Mutating a minibinder against a CarD family regulator

The target is a CarD family transcriptional regulator from Spirochaetia.

Target sequence: MTYFAVNEHVVYPIQGVGEIQAIEKRPFREKQVLYYDIYFETPDMTVMVPVENAESIGLRKIVSSKEALKALELLNKEYEQANTDWKTRNQQNLELLKKGTISDIAQVVKTLYDRSTSKELPIQERKLFDNASKLLIDEVSLALKKSKKDSESMIFEKLEGGKKPVPEQDPELDFDKDLDDDTE

Starting binder sequence: MFYPFAFKDKDTGQIYMGYIEDPPENLLEILEELLEELEEEYGDDPDAAAAILNISQLIEEYKKQQ

Structure prediction before any mutation:
């Protein structure tokens, strides 16, 4: 008996949501190895994951609706804006996507979204943002039983509503000097 | 040690990806050819971006072991 079942939707690192189509032994280099065969429609690809190594490779179940909602709230969280070069940021975000928890994916989406509002992203970071966004949309859609279009709208509404409700760890302070509102 | 791999079945056109313990000696050539094909066919298709990224990562990992 295997941890994942045929026809179960699962999450594979970086690639995202796929469907287990078969669990079967395959001859590979004269060995018989038991594999999950996980199908991804685009680009019409099967990912073969040895059953024995699935956990260490990072294959996981779709999160619960509760976990998905918590991940969406992370899109309001403000992350420190790193002042490193883009290659270092891209590698750090790629490591998060390889680790692949829904919280890690949400973090990548939020940090790159915020950076894109003030600077044009280098092409590699833009591709990583597009990939991370797709990962989040697809999983949230399944976890909340919503269309991908509705899930995308929820995510971008959270991103664009942007202001996290920062807890007041800054009580001294202050600050909001926005006085011009009340002078106009 | 597990080695990531990917290849395209020449007879069916289906792409396979995963981890194996004994990769072929020409894995880098296979990965680079597949990456080039995917970029030409699916360049800016967001549905294929993950596969392109994964294969790019396999290539980088393999080159570090060279």
């Amino acid at each position: 008996m295997t941890y994942f079942a045929v026809n179960e939707h699962v999450v594979y690192p970086i690639q995202g949501v796929g469907e287990i189509q078969a669990i079967e032994k395959r001859p590979f280099r004269e060995k018989q190895v038991l594999y999950y065969d996980i199908y991804f429609e685009t680009p019409d690809m099967t990912v073969m994951v040895p059953v024995e190594n699935a956990e260490s490779i990072g294959l996981r179940k779709i999160v619960s609706s509760k976990e998905a909602l918590k991940a969406l709230e992370l899109l309001n969280k403000e992350y420190e804006q790193a002042n490193t070069d883009w290659k270092t940021r891209n590698q750090q975000n790629l490591e998060l996507l390889k680790k692949g928890t829904i919280s890690d994916i949400a973090q990548v989406v939020k940090t790159l979204y915020d950076r894109s509002t003030s600077k044009e992203l280098p092409i590699q970071e833009r591709k990583l943002f597009d990939n991370a966004s797709k990962l989040l949309i697809d999983e949230v859609s399944l976890a909340l039983k919503k269309s991908k279009k509705d899930s995308e709208s929820m995510i971008f509404e959270k991103l664009e509503g942007g202001k996290k409700p920062v807890p007041e760890q800054d009580p001294e302070l202050d600050f909001d000097k926005d006085l011009d509102d009340d002078t106009e | 040690m597990f080695y990531p791999f990917a290849f395209k079945d020449k007879d069916t056109g289906q792409i396979y990806m995963g981890y194996i313990e004994d990769p072929p000696e020409n894995l880098l050539e296979i990965l680079e050819e597949l990456l080039e094909e995917l970029e030409e066919e699916y360049g800016d298709d967001p549905d294929a971006a993950a596969a392109i990224l994964n294969i790019s990562q396999l290539i980088e990992e393999y080159k570090k072991q060279q």

All structures and binding effects described here are computed, and none has been measured.

Round 1. The starting binder, which serves as the first template, receives Gln14→Thr and Glu21→Ile. Gln14, in the second strand, hydrogen-bonds to target Thr46, and loop residue Glu21 forms a salt bridge with target Lys31. The pair is predicted to enhance affinity and becomes part of the template. Thr14 touches and hydrogen-bonds to target Asp44, while Ile21 lies against target Lys31 and Val33. Nonpolar contact may be worth more here than an exposed salt bridge, but either mutation could account for the gain.

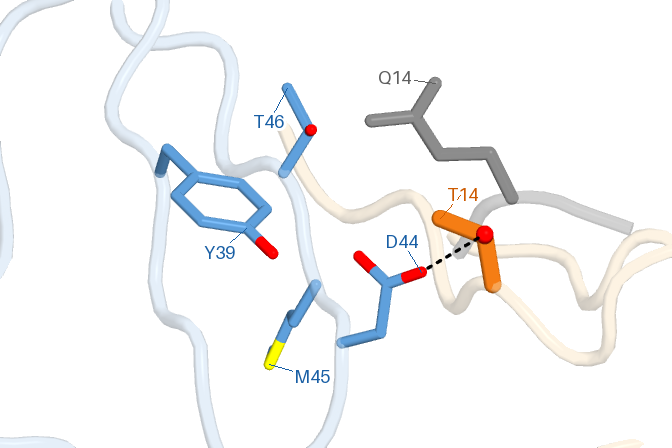
Gln14→Thr beside target Asp44, Met45 and Thr46, with the old side chain in gray, the new one in orange and target residues in blue. Each close-up shows one of several predicted models, with close polar atoms joined by dashes; the text goes by what most predictions agree on, which may be fewer bonds.

Round 2. Met1→Gln and Lys8→Arg alter the binder's N-terminus and first strand, where neither original residue has a steady target contact. Following these mutations, the binder is expected to bind far more tightly, and both are kept. The new residues also stay clear of the target, and binder Ala51 loses touch with target Met45. The contacts do not explain this large gain.

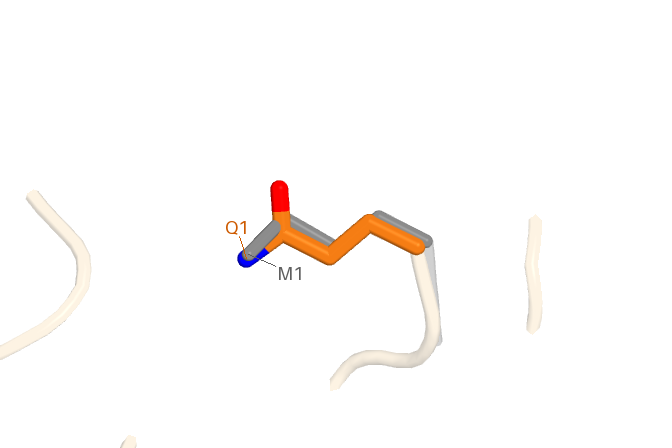
Met1→Gln, with no target residue near enough to draw.

Round 3. Gly18→Asn adds a side chain to a binder loop residue that only grazes target Met48. As a result, predicted affinity is lost, and the template keeps glycine. Asn18 rests against Met48 and binder Tyr19 gains a hydrogen bond to target Tyr12, but the Tyr19 backbone loses its bond to target Tyr35. Binder Phe2 also parts from target Val33 and Glu52. Making room for asparagine may unsettle the surrounding interface.

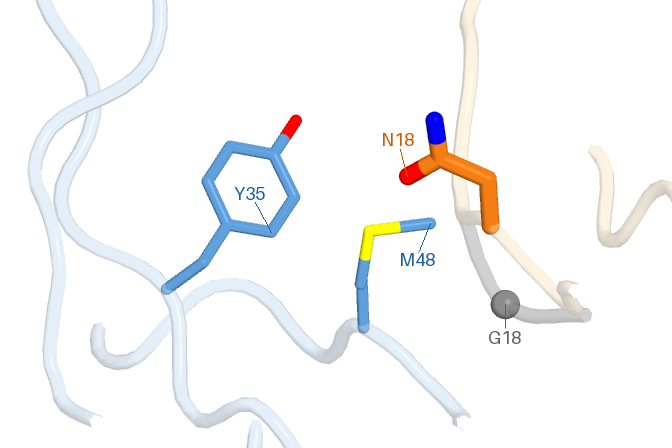
Gly18→Asn beside target Tyr35 and Met48.

Round 4. Ile15→Met is combined with Ala50→Gly. Binder Ile15 contacts target Pro43 and Met45 and pairs its backbone with target Asp44 and Thr46, while Ala50, in the second helix, touches target Gln15. The mutations may render the binder far less potent, according to the prediction, and are dropped. Met15 retains the contacts of isoleucine, but Gly50 scarcely reaches the target, and the backbone of binder Ala51 loses its hydrogen bond to target Gln15. Glycine may loosen the helix, and methionine favors a strand less than isoleucine does, so either could contribute.

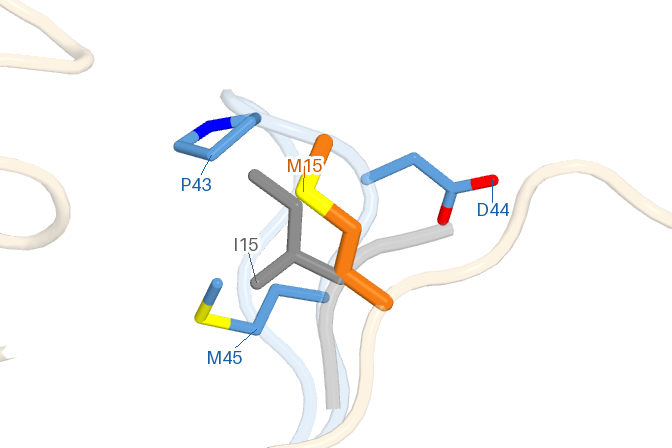
Ile15→Met beside target Pro43, Asp44 and Met45.

Round 5. Phe2→Leu accompanies Gly18→Ala. Binder Phe2 reaches from a loop to target Val33, Pro50, Glu52 and Asn53, while Gly18 skims target Met48. With both mutations built in, the target is expected to find the binder a nearly unchanged partner, and the template stands. Leu2 touches target Phe28 and Asn53, Ala18 still hardly meets Met48, and binder Tyr19 loses its backbone bonds to target Tyr35 and Met48. New contacts, including a hydrogen bond from Tyr19 to target Tyr12, may offset the losses.

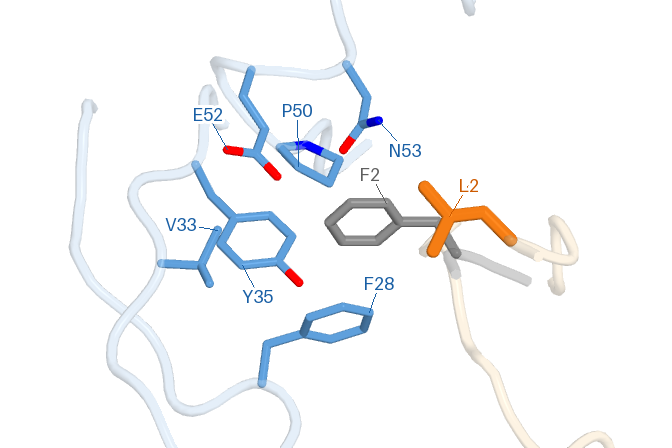
Phe2→Leu among target Phe28, Val33, Pro50, Glu52 and Asn53.

Round 6. Asp47→Ser shortens a residue of the binder's second helix that leans on target Thr42. Computed affinity shows no clear departure from the template, so aspartate stays. Ser47 only brushes target Thr42 and Pro43, suggesting that the aspartate's charge and contact add little overall.

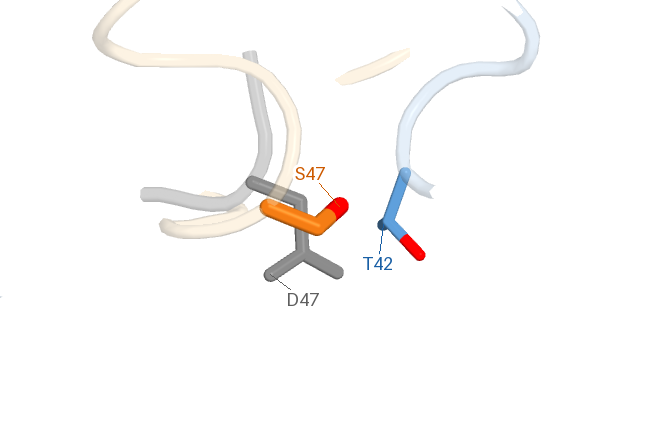
Asp47→Ser beside target Thr42.

Round 7. Phe2→Ile is paired with Tyr16→Phe. Binder Phe2 touches target Val33, Pro50, Glu52 and Asn53, and Tyr16, in the second strand, lies on target Thr46. The pair is predicted to reduce affinity sharply and is not kept. Ile2 holds Asn53 and reaches target Ile57 but gives up the other partners, while Phe16 touches target Thr46 and Met48. Leucine sheds the same position 2 contacts in round 5 without an overall penalty, so isoleucine's branching near the backbone or the missing Tyr16 hydroxyl may matter more.

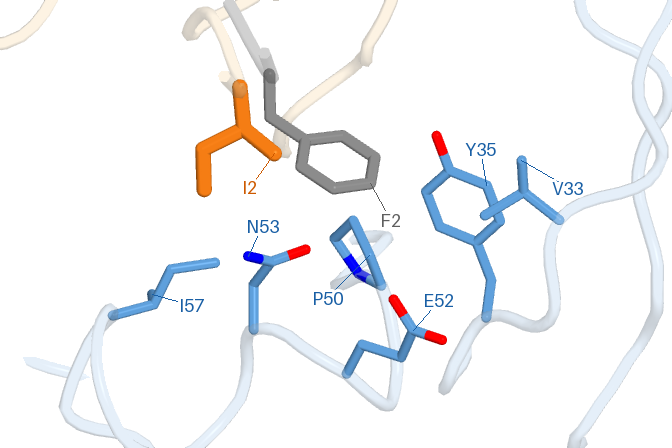
Phe2→Ile among target Val33, Pro50, Glu52, Asn53 and Ile57.

Round 8. Leu27→Thr changes a residue in the binder's first helix that has no lasting target contact. Following this mutation, the binder is modelled to bind more tightly, and Thr27 joins the template. Threonine likewise stays off the target. Elsewhere, binder Ala51 regains target Met45 and binder Asp22 loses its packing against target Arg29. The effect may be indirect, as these shifts offer no clear explanation.

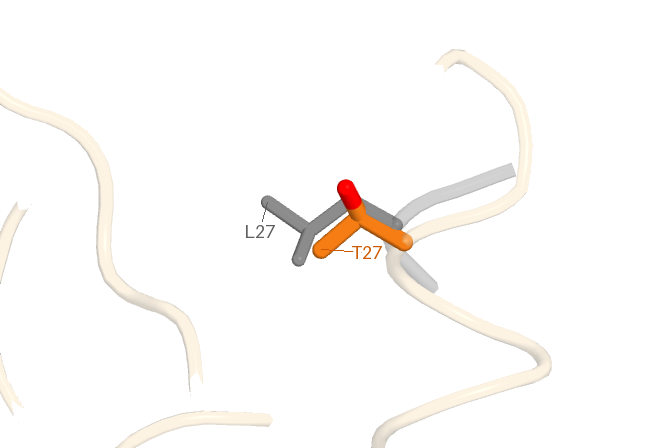
Leu27→Thr, with no target residue within drawing range.

Round 9. Gly13→Met places a long side chain in the binder's second strand, where glycine lightly touches target Asp44. Predicted affinity is neither appreciably gained nor lost, and the template is retained. Met13 finds no steady partner on the target, which probably explains why the added bulk brings no benefit.

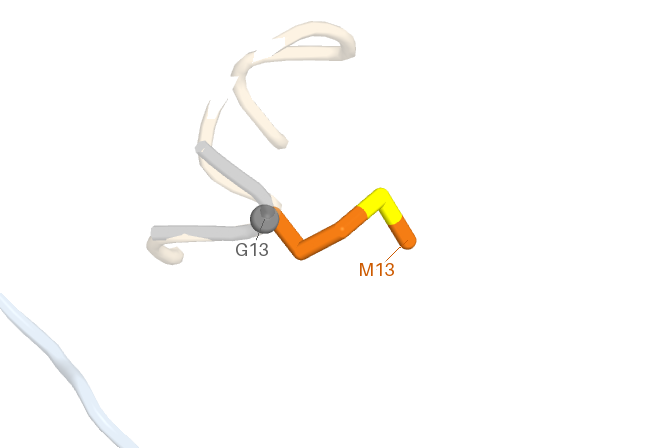
Gly13→Met, with no target residue close enough to show.

Round 10. Thr14→Asn comes with Ile21→Glu. Binder Thr14 touches and hydrogen-bonds to target Asp44, and Ile21 rests, in the present template, on target Phe28. The prediction is that these mutations render the binder much less potent, and both are discarded. Asn14 loses the hydrogen bond and hardly reaches Asp44, while Glu21 makes no steady contact, failing to recover its original salt bridge. This supports round 1 in favoring threonine and isoleucine, again without separating their effects.

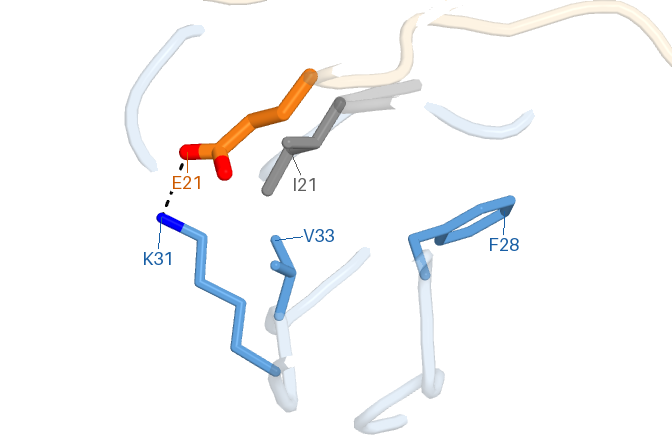
Ile21→Glu near target Phe28, Lys31 and Val33.

Round 11. Ile15→Phe is tried with Gly18→Glu. Binder Ile15 lies along target Pro43 to Thr46, and Gly18 just reaches target Met48. If both mutations are introduced, the target is predicted to find the binder a looser partner, so neither is adopted. Phe15 preserves the strand pairing and Glu18 settles against Met48, but binder Ala50 leaves target Ile14 and binder Ala51 loses its bond to target Gln15. That bond also disappears in round 4, so replacing Ile15 may disturb the second helix. Crowding at position 18, as suspected in round 3, is also plausible.

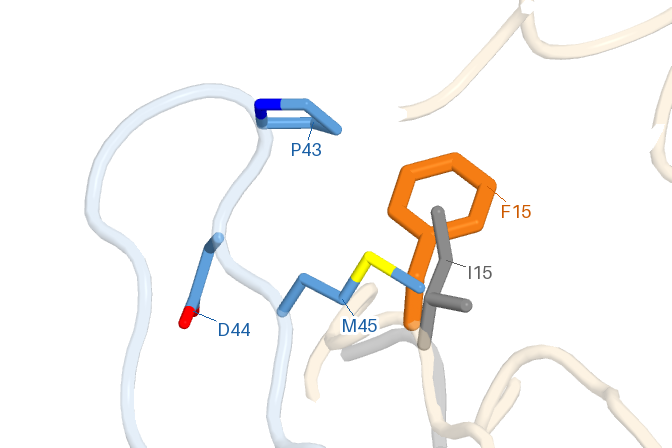
Ile15→Phe beside target Pro43, Asp44 and Met45.

Round 12. Ala48→Tyr enlarges a residue of the binder's second helix that makes only glancing contact with target Thr42 and Pro43. Computed affinity shows an improvement over the template, and the mutation is carried forward. Tyr48 lies against Pro43, which binder Ile15 and Ala51 cease to contact. Aromatic rings associate well with proline, so tyrosine may cover this target loop better than the smaller side chains do.

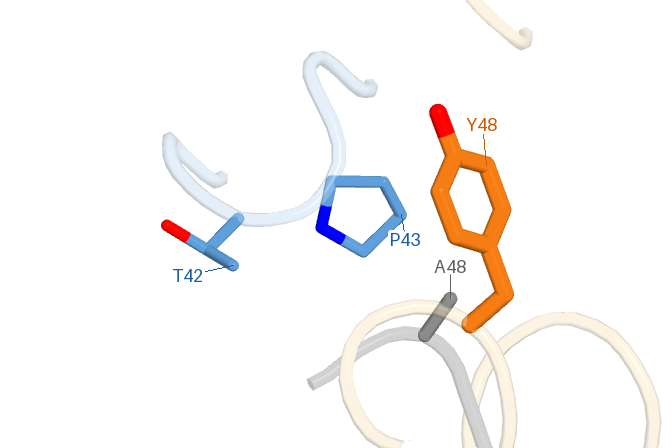
Ala48→Tyr beside target Thr42 and Pro43.

Round 13. Asp44→Pro alters the binder's own Asp44, a loop residue without a steady target contact. The mutation is predicted to roughly preserve affinity and is not taken up. Pro44 has no steady partner either, and the loop apparently tolerates both a stiffer backbone and the loss of charge.

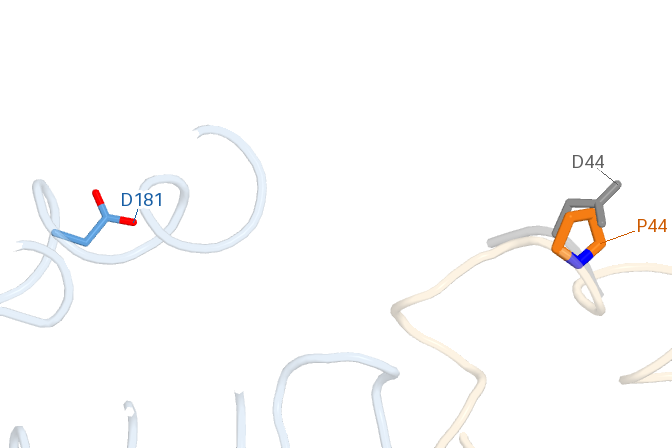
Binder Asp44→Pro, shown with target Asp181.

Round 14. Tyr19→Phe and Asp22→Asn modify one binder loop. Tyr19 contacts target Pro50 and Ile57 and bonds through its backbone to target Tyr35 and Met48, while Asp22 forms a salt bridge with target Arg29. Following the mutations, the binder is expected to bind less tightly, and the template stands. Phe19 keeps the tyrosine's contacts, Asn22 trades the salt bridge for a hydrogen bond, and binder Gln57 loses its hydrogen bond to target Lys98. Weaker attraction to Arg29 is a likely cause, although the missing hydroxyl cannot be excluded.

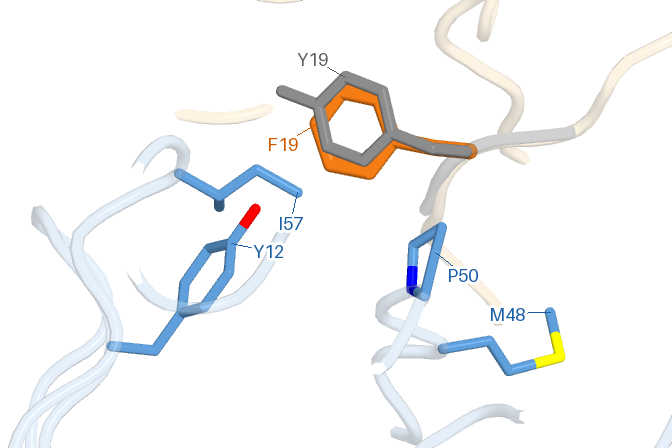
Tyr19→Phe among target Tyr12, Met48, Pro50 and Ile57.

Round 15. Leu53→Glu puts a charge in the binder's second helix, where leucine meets target Ile14 and Leu94. Essentially no predicted affinity is gained or lost, and leucine remains. Glu53 touches the same residues, perhaps using its methylene groups while its carboxylate stays in water.

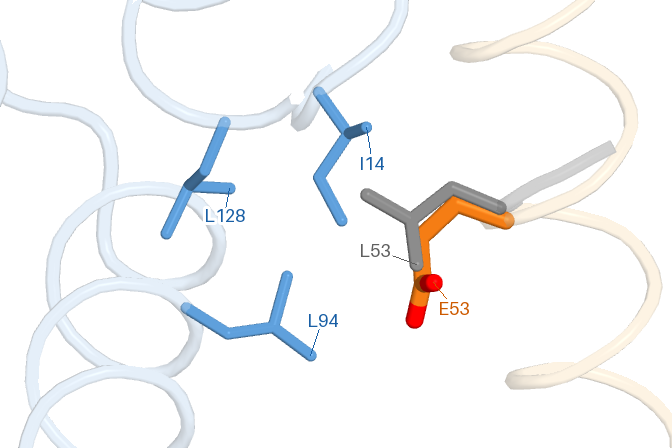
Leu53→Glu near target Ile14, Leu94 and Leu128.

The best design is the template formed in round 12, carrying Met1→Gln, Lys8→Arg, Gln14→Thr, Glu21→Ile, Leu27→Thr and Ala48→Tyr. It is predicted to bind far better than the starting binder, and its interface is modelled with confidence.

Final binder sequence: QFYPFAFRDKDTGTIYMGYIIDPPENTLEILEELLEELEEEYGDDPDYAAAILNISQLIEEYKKQQ

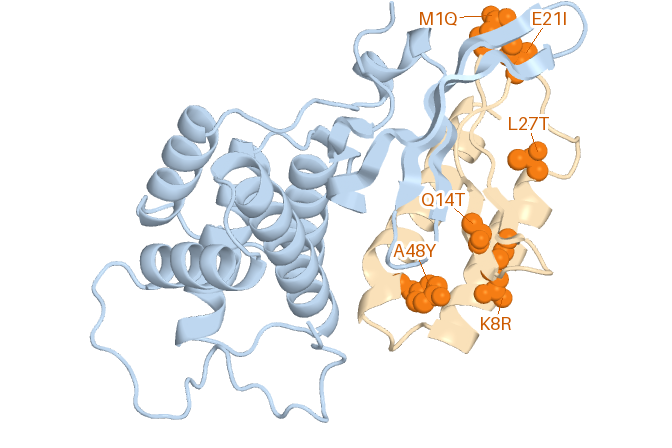
The final complex, with the target in pale blue, the binder in pale orange and side chains that differ from the start as orange spheres.

The predictions favor a binder whose backbone, at Ile15, Met17 and Tyr19, pairs with the target segment from Asp44 to Met48, while those side chains cover target Tyr12, Met45, Val47, Pro50 and Ile57. Along this stretch of the binder, they favor threonine at 14 together with isoleucine at 21, a small residue at 18, and probably an acid at 22 facing target Arg29. On the binder's second helix, they favor tyrosine at 48 against target Pro43, with Ala50, Ala51 and Asn54 seated at target Ile14 and Gln15. Gln1 with Arg8, and Thr27, also improve the binder in the predictions without steady target contact, whereas binder positions 13, 44, 47 and 53 tolerate the substitutions tried.

The predictions disfavor asparagine at binder position 18. They also caution against glutamate at 18, methionine or phenylalanine at 15, glycine at 50, isoleucine at 2, and removing the hydroxyl of Tyr16 or Tyr19, though each of these is tested only alongside another mutation.